# Mutations in a nanobody against DNA protection during starvation protein

The target is the DNA protection during starvation protein from Bacilli.

Target sequence: MKTINSVDTKEFLNHQVANLNVFTVKIHQIHWYMRGHNFFTLHEKMDDLYSEFGEQMDEVAERLLAIGGSPFSTLKEFLENASVEEAPYTKPKTMDQLMEDLVGTLELLRDEYKQGIELTDKEGDDVTNDMLIAFKASIDKHIWMFKAFLGKAPLE

Starting nanobody, numbered sequentially: QVQLVESGGGLVQAGGSLRLACIASGRGFRLFSMAWFRQAPGKEREFVAAISRNGESTYYGESVKGRFTISRDNAKNTVYLQMNRLKPEDTAVYFCAATRLFRIDDLTPSDFDFWGQGTQVTVSS

Structure prediction before any mutation:
Amino acid sequence: MKTINSVDTKEFLNHQVANLNVFTVKIHQIHWYMRGHNFFTLHEKMDDLYSEFGEQMDEVAERLLAIGGSPFSTLKEFLENASVEEAPYTKPKTMDQLMEDLVGTLELLRDEYKQGIELTDKEGDDVTNDMLIAFKASIDKHIWMFKAFLGKAPLE
Amino acid sequence: QVQLVESGGGLVQAGGSLRLACIASGRGFRLFSMAWFRQAPGKEREFVAAISRNGESTYYGESVKGRFTISRDNAKNTVYLQMNRLKPEDTAVYFCAATRLFRIDDLTPSDFDFWGQGTQVTVSS
């Protein structure tokens, strides 16, 4: 049986609104505190990621509205409902440590988007399914590229 | 990591009611879908009920549908199982479990990463 307005899909999308909000804060922290080799390239890359995931956040929130949901819209709600973790920058980190944290966060998002793709396929929500597939594809590419920076294969 | 502790089990006569509670400690209770499983002596763990992260979706095993109600209170980090019209075949150890999966249907024990110690429910005839 397929539906396009499942409570499970609305809950999933809202969870991603929270995740993407916390993630953009994390991207800024990395952007501001990074130091060392490849600074200029990676500093600029963080701006690109901030823009991309901000756009994903808005599209997820607007899709949630379009199917009758109500997006989280306060910092407290984002923090209480995000799987993405944050911490104050209190101890210097190397560029590799920052990129490893970034990759870990991307992998979290990828794994959750995979669940969303399965959920929306089962429920017959083709529009949400297509959006999540496109976003996951971009995340997969980012994971590959940052792992390559760290000297790792994408499946390591 | 989340730690789960069940309570509310005991001895009750057939037709009676019990309310189980499962209190979570640690971070991120609202990031988990929650479920109850039960295990009678000599049997495999049987799915009883599941509830979504925000508490708005529920799913029940066929043997308990209409008699049991799962709920959660995210402010108290607690999941409940209200068991009504209890039967002797409901006698089992009841386990609370947590998963990071979003789906709450078609769940098996292997889908859950965190488990409570269990609480005994005994229904006398």
């Amino acid at each position: 049986m397929k539906t396009i307005n499942s409570v499970d899909t609305k809950e999933f999308l809202n969870h991603q609104v929270a995740n993407l909000n916390v993630f953009t804060v994390k991207i800024h922290q990395i952007h501001w505190y990074m130091r060392g080799h490849n600074f200029f390239t990676l500093h600029e890359k963080m701006d690109d990621l901030y823009s991309e995931f901000g756009e994903q956040m808005d599209e997820v929130a607007e899709r949630l509205l379009a199917i009758g949901g109500s997006p989280f819209s306060t910092l407290k709600e984002f923090l209480e409902n995000a799987s993405v973790e944050e911490a104050p920058y209190t101890k210097p980190k190397t560029m590799d440590q920052l990129m490893e944290d970034l990759v870990g966060t991307l992998e979290l998002l990828r794994d959750e988007y995979k669940q969303g793709i399965e959920l929306t396929d089962k429920e017959g929500d083709d529009v949400t399914n297509d959006m999540l597939i496109a976003f996951k594809a971009s995340i997969d590419k980012h994971i590959w590229m940052f792992k390559a920076f760290l000297g790792k294969a994408p499946l390591e | 990591q989340v730690q789960l502790v069940e309570s509310g089990g005991g001895l009750v006569q057939a037709g009676g009611s019990l309310r189980l509670a499962c209190i979570a400690s640690g971070r991120g209770f609202r990031l988990f879908s929650m479920a109850w499983f039960r295990q009678a002596p000599g049997k495999e763990r049987e799915f009883v009920a599941a509830i979504s992260r925000n508490g708005e979706s529920t799913y029940y095993g066929e043997s308990v549908k209409g008699r049991f109600t799962i709920s959660r209170d995210n402010a108290k980090n607690t999941v409940y199982l209200q068991m009504n019209r209890l039967k002797p075949e409901d006698t089992a150890v009841y386990f609370c479990a947590a998963t990071r999966l979003f789906r709450i249907d078609d769940l098996t024990p292997s889908d859950f990463d965190f488990w409570g110690q269990g609480t005994q429910v005994t229904v006398s005839s």

All structures and rankings here come from computation, not experiment.

Round 1. Mutating the nanobody from R to V at position 30, E to D at position 56 and D to H at position 105 ranks it lower than the start. Two salt bridges disappear, from CDR1 residue R30 to target E80 and from CDR3 residue D105 to target K122. In CDR2, D56 rests against target V7 but brings its negative charge near target E11. Poorer charge matching is a plausible cause.

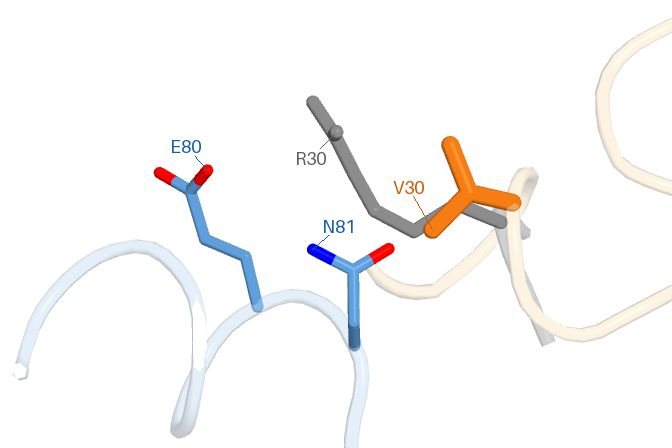
R to V at position 30 beside target E80 and N81, with the old side chain gray, the new one orange and target residues blue. Throughout, dashed lines are the polar contacts of just the one model drawn; only those that persist from model to model count as bonds in the text.

Round 2. With R to E at position 27, L to I at position 31 and S to R at position 52, the design ranks lower than the start. R52 replaces a hydrogen bond to target E11 with salt bridges to target D8 and E11. However, the nanobody shifts, and its R53 loses its hold on E11, which may outweigh the new charge pairs.

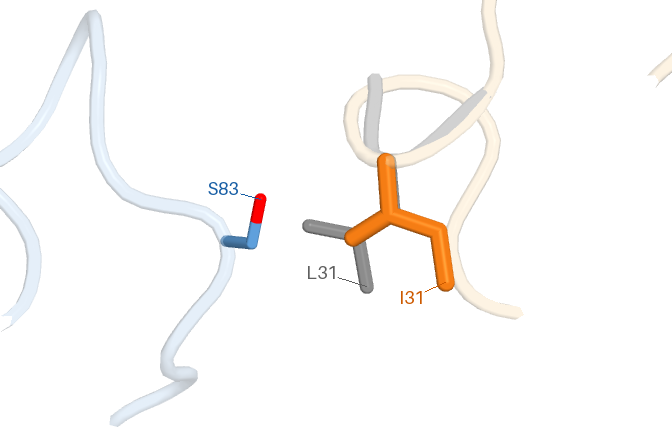
L to I at position 31 near target S83, with the old binder overlaid on the new pose.

Round 3. S to P at position 52 ranks far lower than the start, and the nanobody cannot be placed reliably. Proline lacks the hydroxyl that hydrogen-bonds to target E11 and may also distort CDR2.

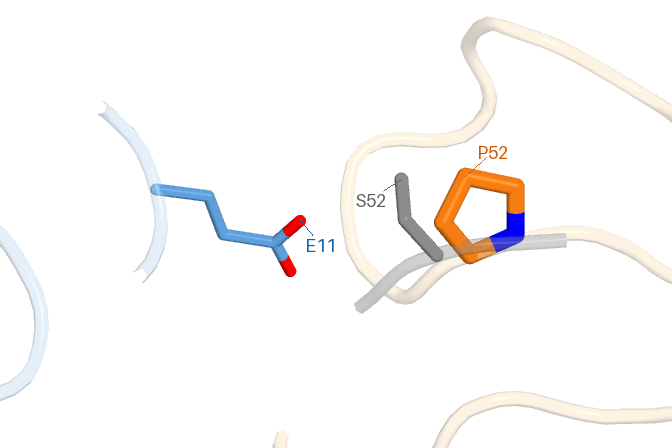
S to P at position 52 beside target E11.

Round 4. Combining L to F at position 31, S to M at position 57 and L to R at position 101 gives a far lower rank than the start. Originally, L31 lies against target N81 and A82, and S57 hydrogen-bonds to target D8. Larger side chains may fit poorly here, but the modelled complex is too uncertain to tell.

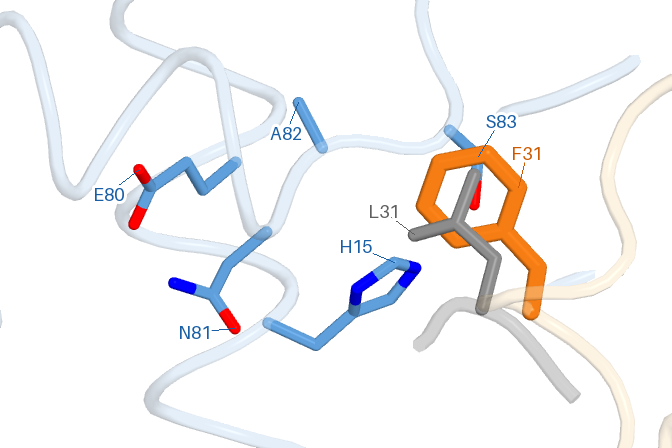
L to F at position 31 near target H15, N81, A82 and S83.

Round 5. R to Y at position 27, F to M at position 102 and D to G at position 106 together rank far lower than the start. They remove an aromatic ring seated against target F12, H15, E112 and Q115, plus a salt bridge to target K122. No dependable binding geometry emerges.

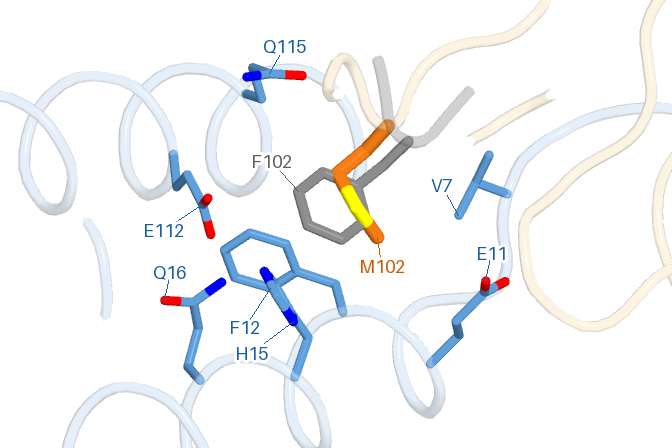
F to M at position 102 among target F12, H15, E112 and Q115.

Round 6. The variant with L to A at position 31, L to K at position 101 and R to I at position 103 ranks higher and becomes the current lead. Where R103 has no stable partner, I103 packs against target E118 and L119. This nonpolar contact may offset the lighter touch of A31 and the loss of two links, from binder R53 to target H15 and from binder D106 to target K122. No mutation is tested alone, however.

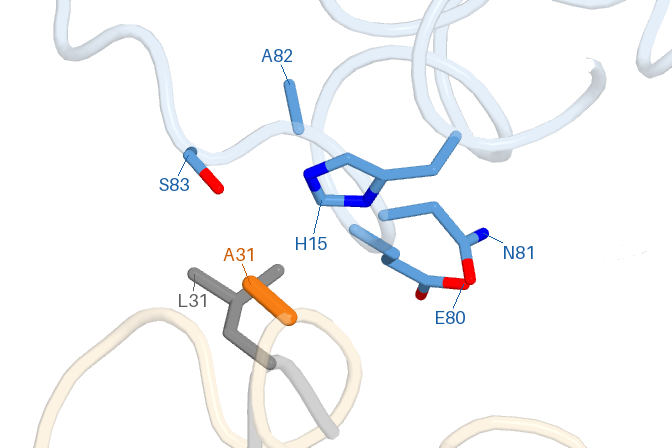
L to A at position 31 near target H15, N81, A82 and S83.

Round 7. Introducing R to L at position 30, R to V at position 53 and Y to F at position 59 leaves the design far lower than the current lead. L30 still meets target E80 and N81 but forms no salt bridge, while V53 loses the backbone hydrogen bond with target E11. Packing alone seems a poor substitute beside these acidic residues.

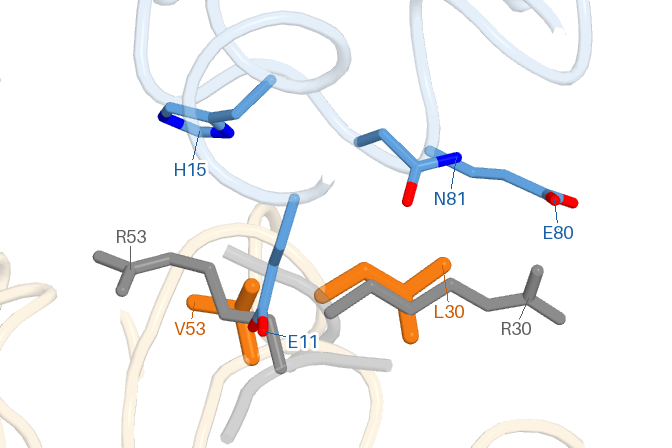
R to L at position 30 and R to V at position 53, with target E11, H15, E80 and N81.

Round 8. R to L at position 30, S to R at position 57 and F to Q at position 102 rank far lower than the current lead. The replaced residues supply a salt bridge to target E80, a hydrogen bond to target D8 and aromatic packing around target F12. The variant has no reliable placement, so its new contacts are unknown.

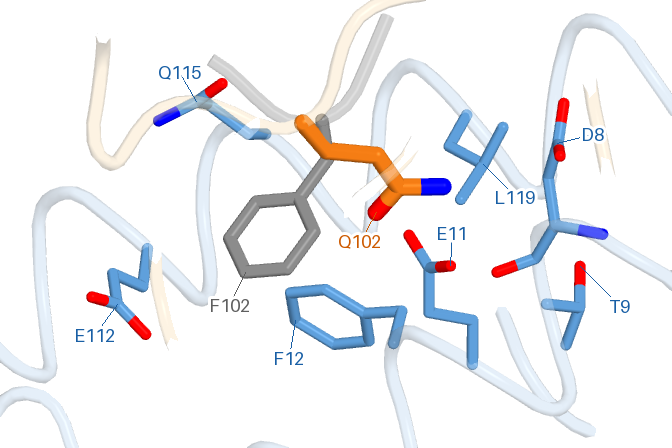
F to Q at position 102, overlaid on the earlier pose, near target F12, E112 and Q115.

Round 9. After R to T at position 30, R to Y at position 53 and R to M at position 100, the design ranks far below the current lead. Three positive charges go, two of them beside target E80 and E11. Electrostatics may contribute, although no convincing complex is available to show it.

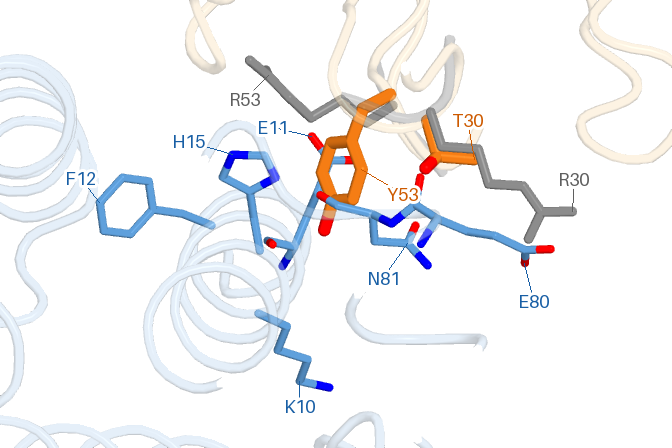
R to Y at position 53 and R to T at position 30, overlaid on the earlier pose, near target E11 and E80.

Round 10. R to F at position 53 alone ranks far lower than the current lead. The nanobody moves, and F53 only grazes target N81. Binder positions 52, 53 and 54 all lose hydrogen bonds with target E11, suggesting that arginine helps seat the whole loop on this glutamate.

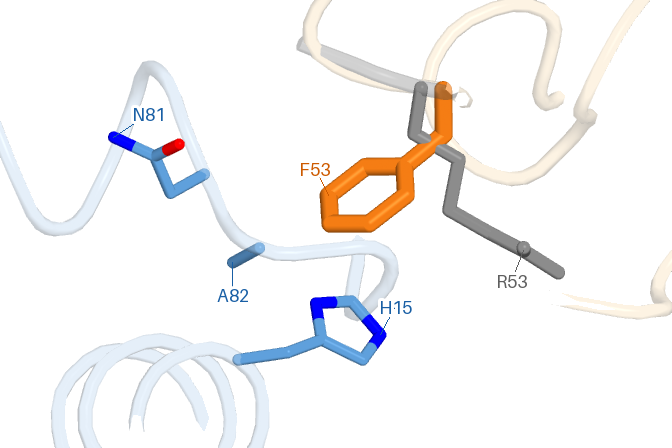
R to F at position 53 near target H15, N81 and A82, with the old binder overlaid on the new pose.

Round 11. The combination of R to V at position 53, N to G at position 54 and S to H at position 57 ranks lower than the current lead. H57 adds packing against target V7 and D8 and a hydrogen bond to the D8 backbone. V53 and G54, however, scarcely reach target E11, a loss the added contacts apparently do not repay.

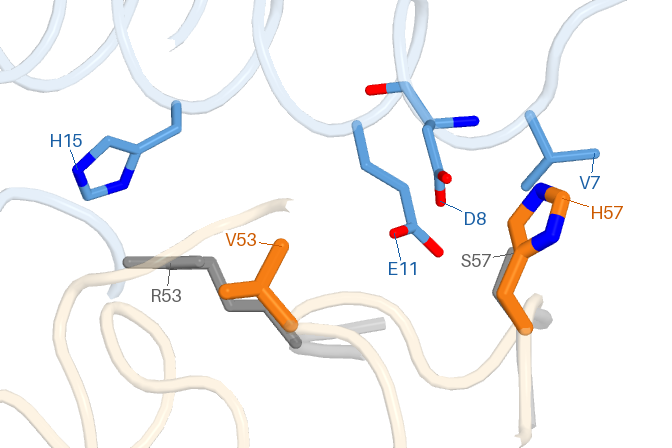
S to H at position 57 and R to V at position 53, with target V7, D8, E11 and H15.

Round 12. R to P at position 27, A to S at position 31 and G to N at position 55 put the design far lower than the current lead. In a shifted pose, P27 loses a faint contact with target E85, S31 settles against target S83, and N55 brushes target E11. These small contact changes do not explain the drop.

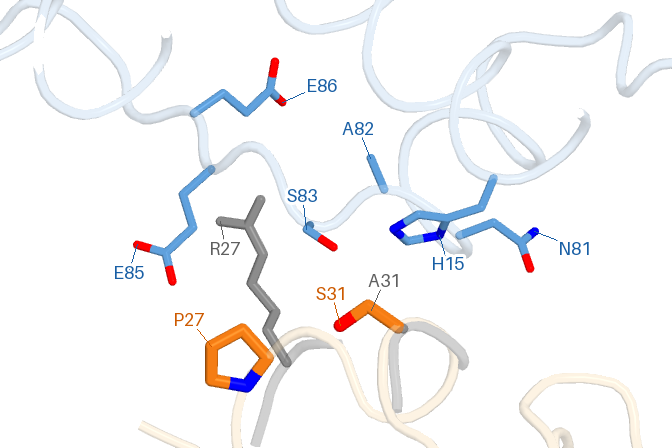
A to S at position 31 and R to P at position 27, near target N81, S83 and E85.

Round 13. F to A at position 112 ranks higher and is carried into the current lead. Neither side chain at this CDR3 position makes lasting contact with the target, so the contacts leave the gain unexplained.

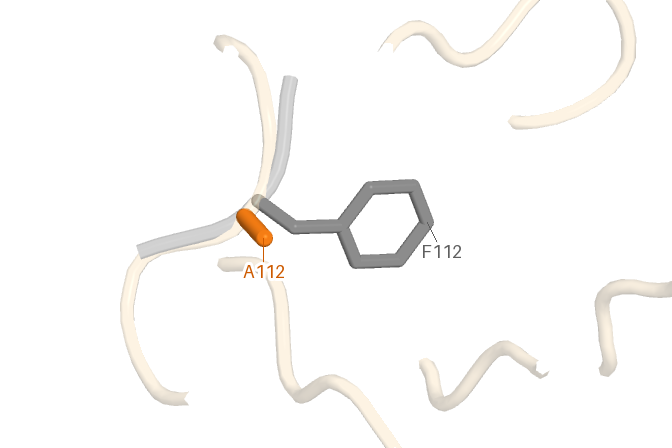
F to A at position 112, with no target residue close enough to draw.

Round 14. With R to Y at position 30, R to L at position 53 and F to Y at position 102, the rank is far lower than the current lead's. Y102 keeps the ring's packing and adds hydrogen bonds to target H15, Q16 and E112. Meanwhile, Y30 loses the salt bridge to target E80, and L53 hardly meets target E11. Those losses may dominate, leaving the tyrosine at 102 of unknown value.

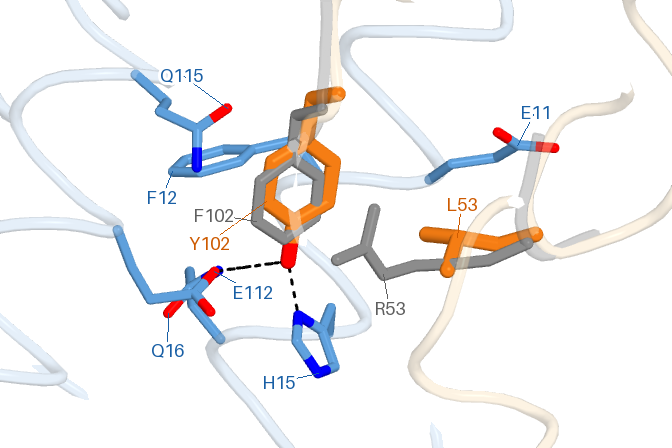
F to Y at position 102 and R to L at position 53, with target E11, F12, H15, Q16 and E112.

Round 15. Y to V at position 59, I to P at position 103 and D to S at position 105 rank far lower than the current lead. V59 loses the hydrogen bond that Y59 now makes to target D8, and S105 loses the salt bridge to target K122. P103 retains target L119 but not E118. Binder F102 also trades target H15 and E112 for D8 and E11, perhaps because the adjacent proline reshapes CDR3.

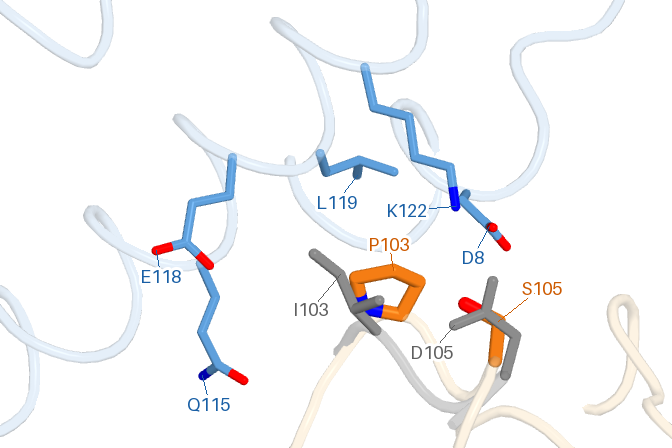
I to P at position 103 and D to S at position 105, near target E118, L119 and K122.

Round 16. Adding S to A at position 33, R to N at position 100 and I to L at position 104 gives a higher rank, and all three enter the current lead. N100 makes a backbone hydrogen bond with target Q115, which R100 only skims, while binder R30 stops packing against target N81. Positions 33 and 104 have no persistent target contact before or after. The new bond may help, but it also appears with R100 in rounds 11 and 14, so it does not require asparagine.

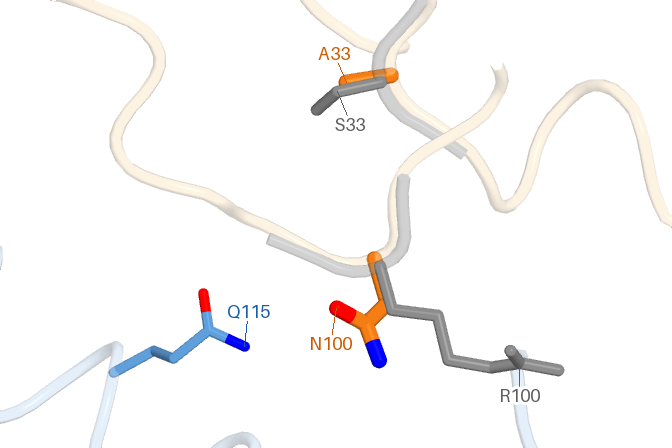
R to N at position 100 and S to A at position 33, with target Q115.

The round 16 design is the best overall and ranks far higher than the start, with a confidently predicted interface. It carries A31, A33, N100, K101, I103, L104 and A112.

Final sequence: QVQLVESGGGLVQAGGSLRLACIASGRGFRAFAMAWFRQAPGKEREFVAAISRNGESTYYGESVKGRFTISRDNAKNTVYLQMNRLKPEDTAVYFCAATNKFILDDLTPSDADFWGQGTQVTVSS

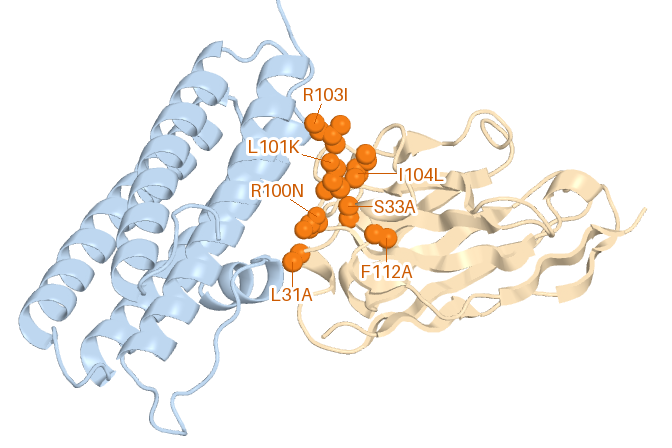
The final complex, with the target pale blue, the binder pale orange and side chains that differ from the start as orange spheres.

Against this target, the predictions favor polar and basic binder residues facing its acidic patches. R30 pairs with target E80, the S52, R53 and N54 cluster holds target E11, and the hydroxyl-bearing S57 and Y59 engage target D8. Single mutations support positions 52 and 53 most directly. In CDR3, the predictions favor aromatic F102 against target F12, H15, E112 and Q115, nonpolar I103 against target E118 and L119, and acidic D105 opposite target K122. They disfavor proline at 52 and hydrophobic replacements for R53. On the weaker evidence of combined mutations, they also disfavor removing the charge at 30 or 105, losing the ring at 102, or placing proline at 103.